Edits to a nanobody against an Arthrobacter universal stress protein

The target is a universal stress protein from Arthrobacter: MNNDDGARRPLVLVGVDGSPHAHHALREARRFAGLLGCDIEVLTAWQYPLMVEPTAAYQWNPADDARELLQASVRDVFGSEEPTGVARTIQQGQAAHLLIEASRHAELLVVGCRGHGGFAGLLLGSVSSAVAAHAHCSVLITHIEHVS

The starting nanobody, numbered sequentially along its chain: QVQLVESGGGSVQAGGSLRLSCAASGSTDDLRFLGWFRQAPGKEREGVAALNRIIGKTYYADSVKGRFTVSLDNAKNTVYLQMNSLKPEDTALYYCAASRNKGGFPGAPGTYEYWGQGTQVTVSA

Structure prediction before any mutation:
Amino acid sequence: MNNDDGARRPLVLVGVDGSPHAHHALREARRFAGLLGCDIEVLTAWQYPLMVEPTAAYQWNPADDARELLQASVRDVFGSEEPTGVARTIQQGQAAHLLIEASRHAELLVVGCRGHGGFAGLLLGSVSSAVAAHAHCSVLITHIEHVS
Amino acid sequence: QVQLVESGGGSVQAGGSLRLSCAASGSTDDLRFLGWFRQAPGKEREGVAALNRIIGKTYYADSVKGRFTVSLDNAKNTVYLQMNSLKPEDTALYYCAASRNKGGFPGAPGTYEYWGQGTQVTVSA
Repeated sequence: MNNDDGARRPLVLVGVDGSPHAHHALREARRFAGLLGCDIEVLTAWQYPLMVEPTAAYQWNPADDARELLQASVRDVFGSEEPTGVARTIQQGQAAHLLIEASRHAELLVVGCRGHGGFAGLLLGSVSSAVAAHAHCSVLITHIEHVS
Repeated sequence: QVQLVESGGGSVQAGGSLRLSCAASGSTDDLRFLGWFRQAPGKEREGVAALNRIIGKTYYADSVKGRFTVSLDNAKNTVYLQMNSLKPEDTALYYCAASRNKGGFPGAPGTYEYWGQGTQVTVSA
């Protein structure tokens, strides 16, 4: 008997850009989704470069690179078998904006603290700062190893 | 801060092979692209080959496809350019370059923040 028709699955949303911070965030999203009984949505943002340069020598599509990056990140964290309950999303746009909008449908948004180290210590990156201020759900900001 | 040091350049006859090396040091953990560029006398600097360090994908200029191979040794933080079937038109100063996280086309010099000093490759007929 089906006694829960149409119920929405709760989601943990995580942004992935291929950095070590983002891979750690994805591992934490896996852990918390398991604890909370949530599915996971992994989102990778991409954009065409705004600057125009001579490019005829190479064939390149940033959307394809984003797709490959997302697939590699999922394989790294979940292993080679296709995981259940993991949705993969690539979208054109600015990462912070896309994550903030997607947070309207998530129970928890997980992001790494930054893409590179700060000169004055453990400063938040631009994406994590923006989602902390503007997300429409709770935000978990993760740190690699011990935070001093 | 990233420092790049090229080596392996030299003179070779047409049809020969050379292997260029580029040792990267400094804050290299989040480098996204590693690329090889070349500049022949009287020409603009052009992209030759590049590697996306995050996904392992490689990209090649049409003029070198099938002849050149870019690879990375993560343990040594060293990127290589294996150049086979060399032609006189491959004669140029070859540069190693690295990009952290700006986006941009991997074949465009403007994508790259860090550059080596260059190593000369000369291919005689």

All structures and changes in binding reported here are predictions, not measurements.

1. In terms of predicted binding, Tyr59Arg makes the candidate inferior to the parent sequence (the best design so far, here the starting nanobody). Binder Tyr59, in CDR2, lies against target Tyr58, Trp60 and Asp65 and hydrogen-bonds to Asp65. With arginine, the complex cannot be modelled reliably. Arginine could in principle pair with the aspartate, but that apparently does not compensate for losing a ring beside two aromatic side chains.

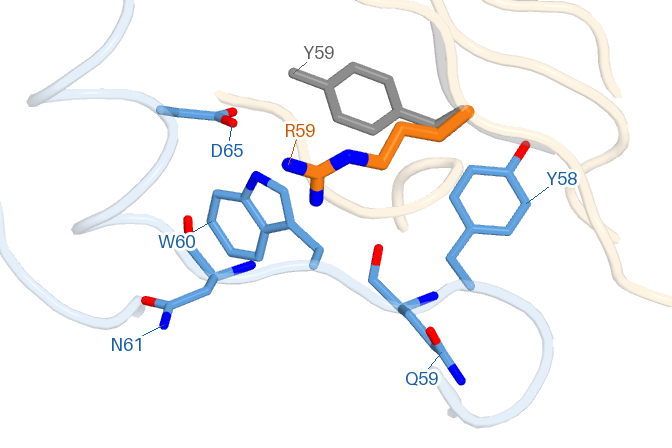
Tyr59Arg laid onto the parent's pose near target Tyr58, Trp60 and Asp65, with the old side chain in gray, the new one in orange and target residues in blue. The close-ups each come from a single predicted structure, whose polar contacts are dashed; the text goes by what most predictions agree on, which may be fewer bonds.

2. For Ala50Leu, the computed result is weaker binding. Binder Ala50, in CDR2, rests against target Tyr58, a loop residue that also forms hydrogen bonds with the backbone of binder Val48 and Ala49. The candidate has no dependable pose. A methyl group may be about all that fits here, with leucine crowding the tyrosine away from its backbone partners.

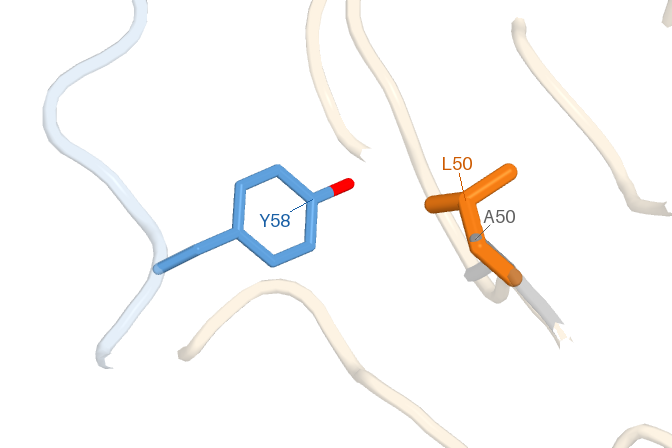
Ala50Leu beside target Tyr58.

3. With Gly107Ile in place, predicted binding falls. Binder Gly107, in CDR3, only grazes target Tyr58, and the isoleucine's contacts are unknown because the modelled complex is uncertain. A branched side chain could obstruct the tyrosine, or it could prevent a loop shape that depends on glycine's backbone freedom.

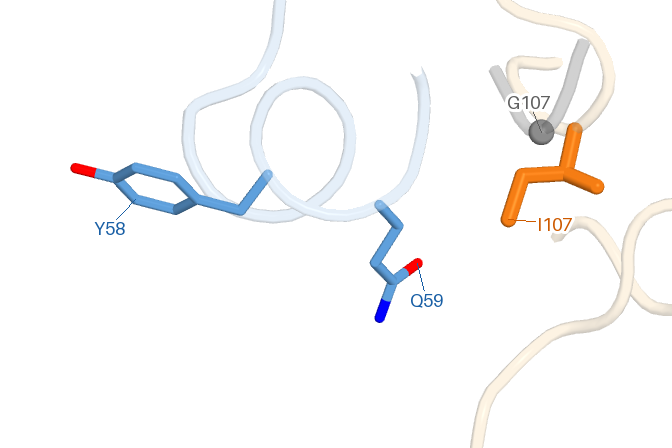
Gly107Ile near target Tyr58 and Gln59.

4. The candidate with Asp29Ser is expected to bind comparably to the parent sequence. Neither aspartate nor serine at this CDR1 position makes a lasting contact with the target, which is consistent with the negative charge being dispensable. The edit is not carried forward.

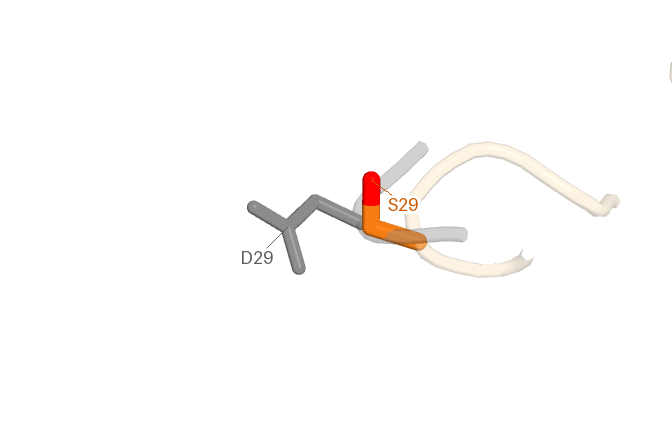
Asp29Ser, with no target residue close enough to be drawn.

5. For Pro106Tyr, predicted affinity is lower than that of the parent sequence. Binder Pro106, in CDR3, sits against target Trp60, whereas the tyrosine candidate yields no trustworthy pose. Proline offers a compact ring that suits the flat face of an indole, and it also restrains the backbone. Tyrosine is bulkier and lacks that restraint, and either difference could account for the loss.

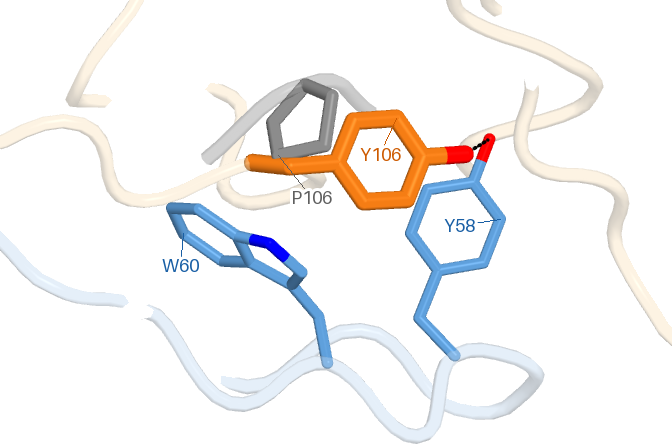
Pro106Tyr near target Tyr58 and Trp60.

6. In terms of modelled binding, Phe105Val leaves the candidate on par with the parent sequence. Binder Phe105, in CDR3, contacts target Tyr58 and Trp60; valine keeps Trp60 but exchanges Tyr58 for Pro49. Binder Phe33 now meets target Trp60, and binder Pro106 meets target Tyr58. Meanwhile, target Glu53 loses its contact with binder Ala108 and its hydrogen bond to the backbone of binder Gly110. Gains and losses appear to cancel, and the edit is not retained.

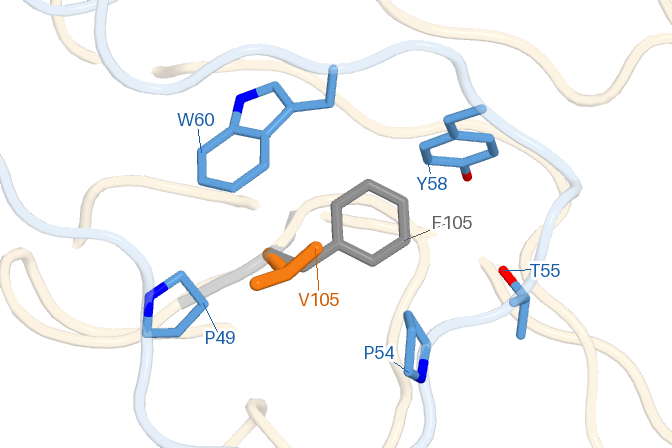
Phe105Val among target Pro49, Thr55, Tyr58 and Trp60.

7. For Asp29Ser together with Tyr59Arg, the computed result is weaker binding. The parent's Asp29 has no regular partner on the target, while its Tyr59 engages target Tyr58, Trp60 and Asp65. The candidate cannot be placed with confidence. Since Asp29Ser alone is neutral and Tyr59Arg alone is unfavorable, the loss most likely comes from replacing the tyrosine.

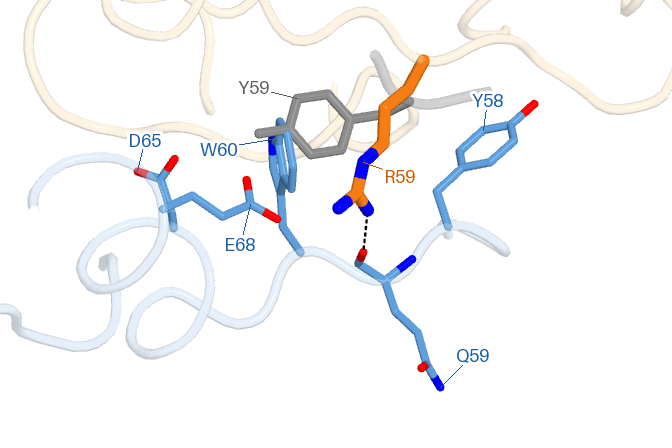
The Tyr59Arg edit near target Tyr58, Trp60, Asp65 and Glu68.

8. With Gly110Ser in place, predicted binding rises. Binder Gly110, in CDR3, hydrogen-bonds through its backbone to Glu53 in a target loop. Serine in this model lacks that bond and only brushes target Met51 and Glu53, so the contacts do not explain the gain. Serine does add a hydroxyl near a carboxylate and reduces backbone flexibility, either of which might help. This candidate becomes the parent sequence.

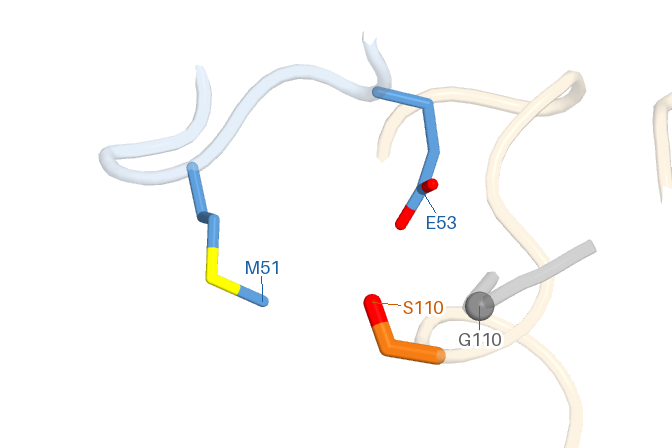
Gly110Ser near target Met51 and Glu53.

9. The candidate with Tyr59Pro is expected to bind far more weakly than the parent sequence. The edit removes the binder ring that contacts target Tyr58 and Trp60, along with the hydroxyl suited to target Asp65, and no reliable pose remains. Proline also lacks a backbone NH and may distort this stretch of CDR2. Together with the arginine result, this suggests that the site favors tyrosine's combination of aromatic surface and hydrogen bonding.

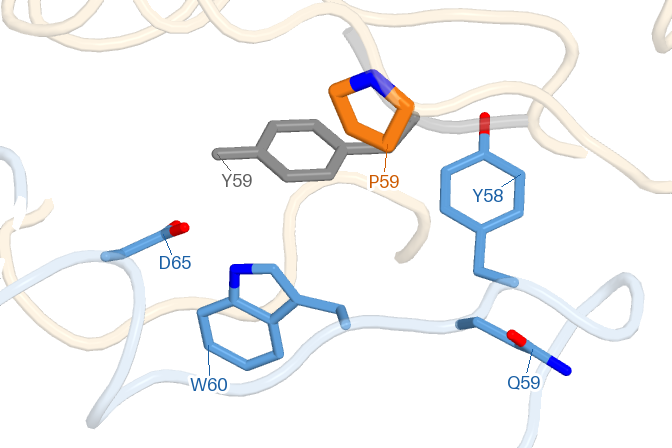
Tyr59Pro near target Tyr58, Trp60 and Asp65.

10. For Ile55Met combined with Gly104Val, predicted affinity is much lower. Binder Ile55, in CDR2, lies along a target helix at Asp65, Glu68 and Leu69, and binder Gly104, in CDR3, is in slight contact with target Trp60. The candidate's binding mode is uncertain. The longer, more flexible methionine may fit the helix less well, and valine may crowd the tryptophan or strain CDR3. Neither edit is tested alone, so the loss cannot be assigned to one of them.

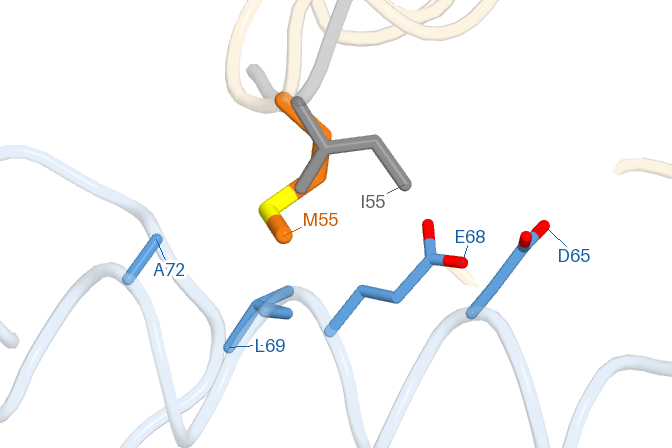
The Ile55Met edit near target Asp65, Glu68, Leu69 and Ala72.

11. In terms of computed binding, Pro106Ala makes the candidate far inferior to the parent sequence. The binder proline's ring against target Trp60 gives way to a methyl group, and the complex is no longer modelled with confidence. Because a small replacement is unfavorable as well as a large one, excess bulk cannot be the whole explanation at this position. The proline's shape or rigidity probably matters.

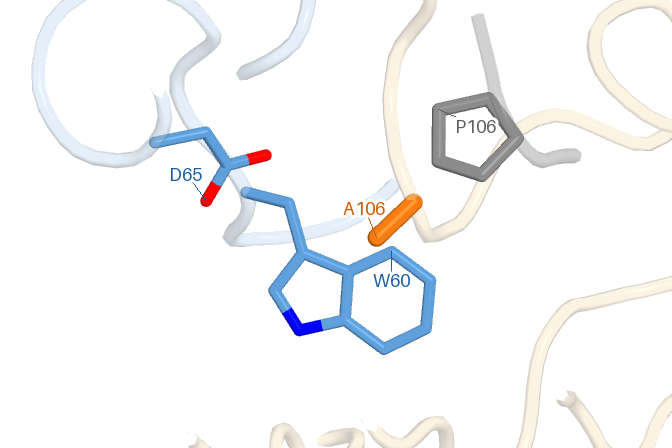
Pro106Ala near target Trp60 and Asp65.

12. For Pro106Arg, the computed result is much weaker binding. Arginine can stack on tryptophan and pair with aspartate, so target Trp60 and the nearby Asp65 are plausible partners, yet no convincing pose emerges. Aromatic, small and charged replacements all fall short of proline. The simplest inference is that binder Pro106 both fits Trp60 and holds CDR3 in a suitable shape.

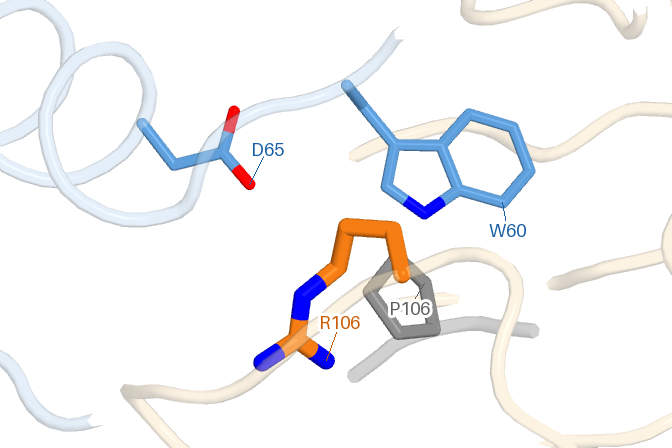
Pro106Arg near target Trp60 and Asp65.

13. With Asn52His in place, predicted binding stays level. Binder Asn52, in CDR2, has only marginal contact with target Asp65, and the larger histidine settles against it. Binder Lys102 also gains a salt bridge to target Asp17, and binder Pro106 reaches target Tyr58. These additions bring no clear benefit, perhaps because the polar groups involved must give up water to make their contacts. The parent sequence is unchanged.

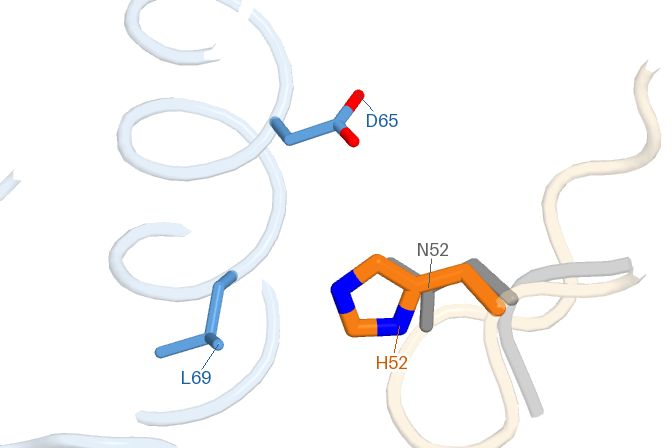
Asn52His near target Asp65 and Leu69.

14. The candidate with Phe105Val, now made on the parent carrying Ser110, is expected to bind more weakly than that parent. As before, binder Val105 contacts target Pro49 and Trp60 instead of Tyr58 and Trp60, and binder Pro106 picks up Tyr58. The additional contact between binder Phe33 and target Trp60 is not gained this time, which may leave the missing ring less well compensated. An edit that is neutral in one background can thus be costly in a closely related one.

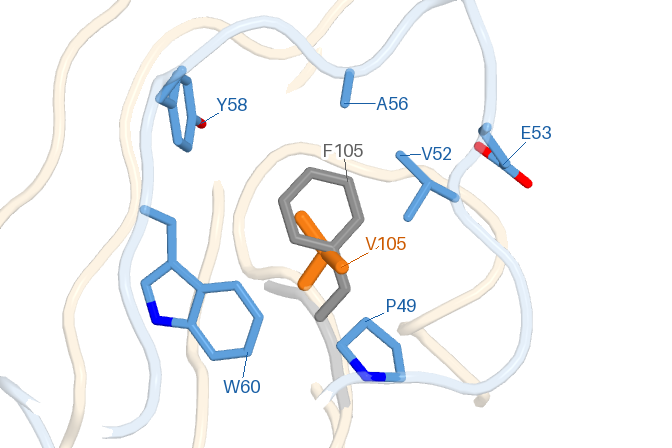
Phe105Val among target Pro49, Ala56, Tyr58 and Trp60.

15. For Gly103Ser, predicted affinity is similar to that of the parent sequence. Binder Gly103, in CDR3, skims target Gln47 and Pro49, and serine makes equally light contact with Pro49 and Trp60. The salt bridge between binder Lys102 and target Asp17 appears again, and again without a clear benefit. The position evidently has room for a small polar side chain, but the edit is not kept.

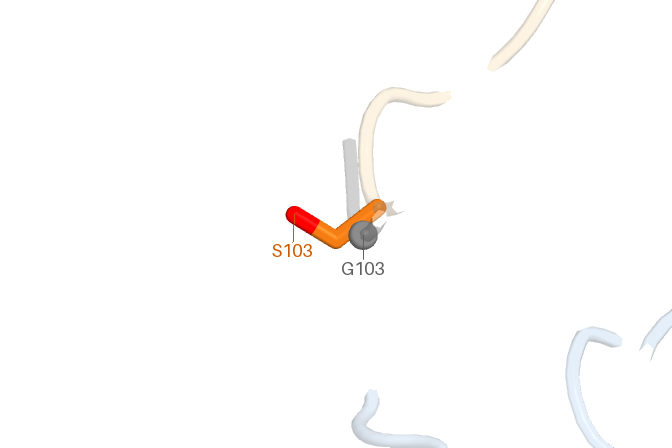
Gly103Ser, with no target residue close enough to be drawn.

16. In terms of predicted binding, Gly103Asp makes the candidate superior to the parent sequence. Like glycine, the aspartate only grazes target Gln47 and Pro49, so its own contacts do not account for the gain. Further along CDR3, the backbone of binder Ser110 now hydrogen-bonds to target Glu53. The effect may be indirect, with aspartate favoring a loop conformation that serine at position 103 does not. This candidate becomes the parent sequence.

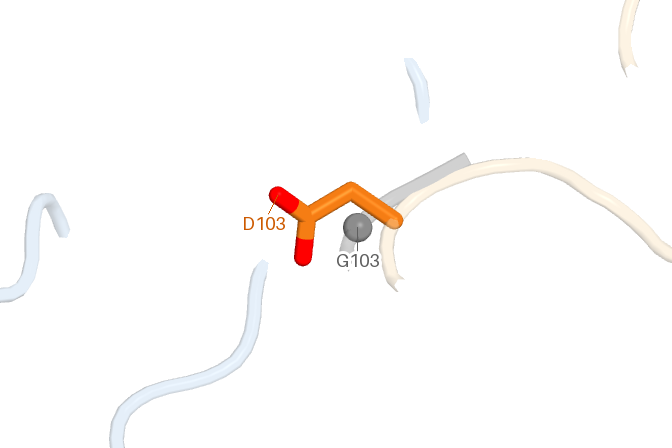
Gly103Asp, with no target residue close enough to be drawn.

17. For Arg32Phe together with Arg100Tyr, the computed result is tighter binding. In CDR1, binder Arg32 hydrogen-bonds to the backbone of target Asp17; phenylalanine gives up that bond and lies against target Leu69 and His116. In CDR3, binder Arg100 has no persistent contact, whereas tyrosine rests on target His116 and Gly117. Binder Asp30 also gains contact with target Pro20 and a backbone hydrogen bond to His116, and binder Ile54 reaches His116 too. Aromatic rings plausibly cover this histidine and the nearby leucine better than flexible, charged arginines do, although the contributions of the two edits cannot be separated. Both are retained.

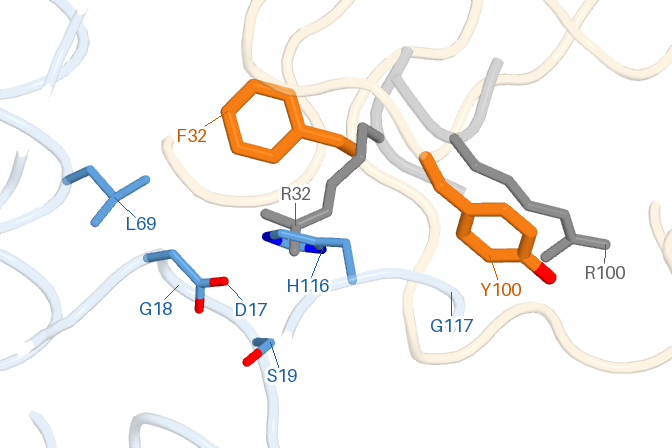
Arg32Phe and Arg100Tyr near target Asp17, Leu69, His116 and Gly117.

The best design overall carries Arg32Phe, Arg100Tyr, Gly103Asp and Gly110Ser. It is predicted to bind far better than the starting nanobody, and its interface is modelled with confidence.

Final sequence: QVQLVESGGGSVQAGGSLRLSCAASGSTDDLFFLGWFRQAPGKEREGVAALNRIIGKTYYADSVKGRFTVSLDNAKNTVYLQMNSLKPEDTALYYCAASYNKDGFPGAPSTYEYWGQGTQVTVSA

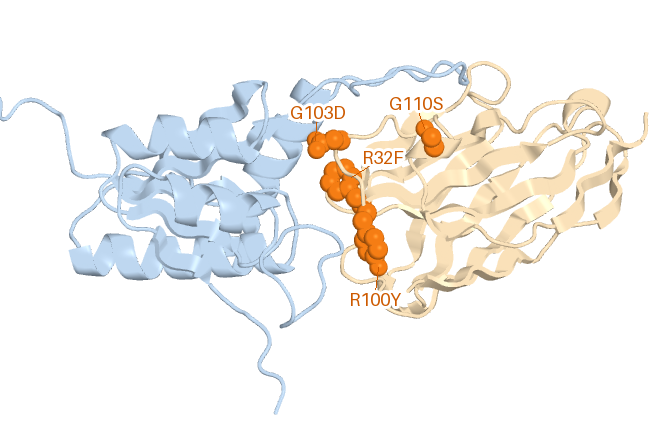
The whole final complex, with the target in pale blue, the binder in pale orange and the side chains that differ from the start as orange spheres.

The predictions favor a binder that closely surrounds target Tyr58 and Trp60. Binder Tyr59, Phe105 and Pro106 present rings to this pair, with Tyr59 also hydrogen-bonding to target Asp65, while the backbone of binder Val48 and Ala49 bonds to Tyr58. Small residues are preferred at binder positions 50 and 107. On the adjoining target helix, binder Ile54 and Ile55 supply nonpolar contact with Leu69, and binder Lys57 forms salt bridges with Asp65 and Glu68, although these three positions are not tested individually.

Around target His116, the predictions favor aromatic residues at binder positions 32 and 100, taken as a pair and supported by binder Asp30, Ile54 and Lys102. Near target Glu53 they favor serine at binder position 110, which in the final model hydrogen-bonds to the glutamate through both backbone and side chain. Aspartate is preferred at binder position 103, probably for its effect on the loop.

The edits to avoid are replacements of binder Tyr59 or Pro106, bulky side chains at positions 50 and 107, valine at 105 once Ser110 is present, and Ile55Met combined with Gly104Val. Arginine placed near the acidic helix is no substitute for a well-fitting ring, and added contacts alone, as with Asn52His, do not guarantee better predicted binding.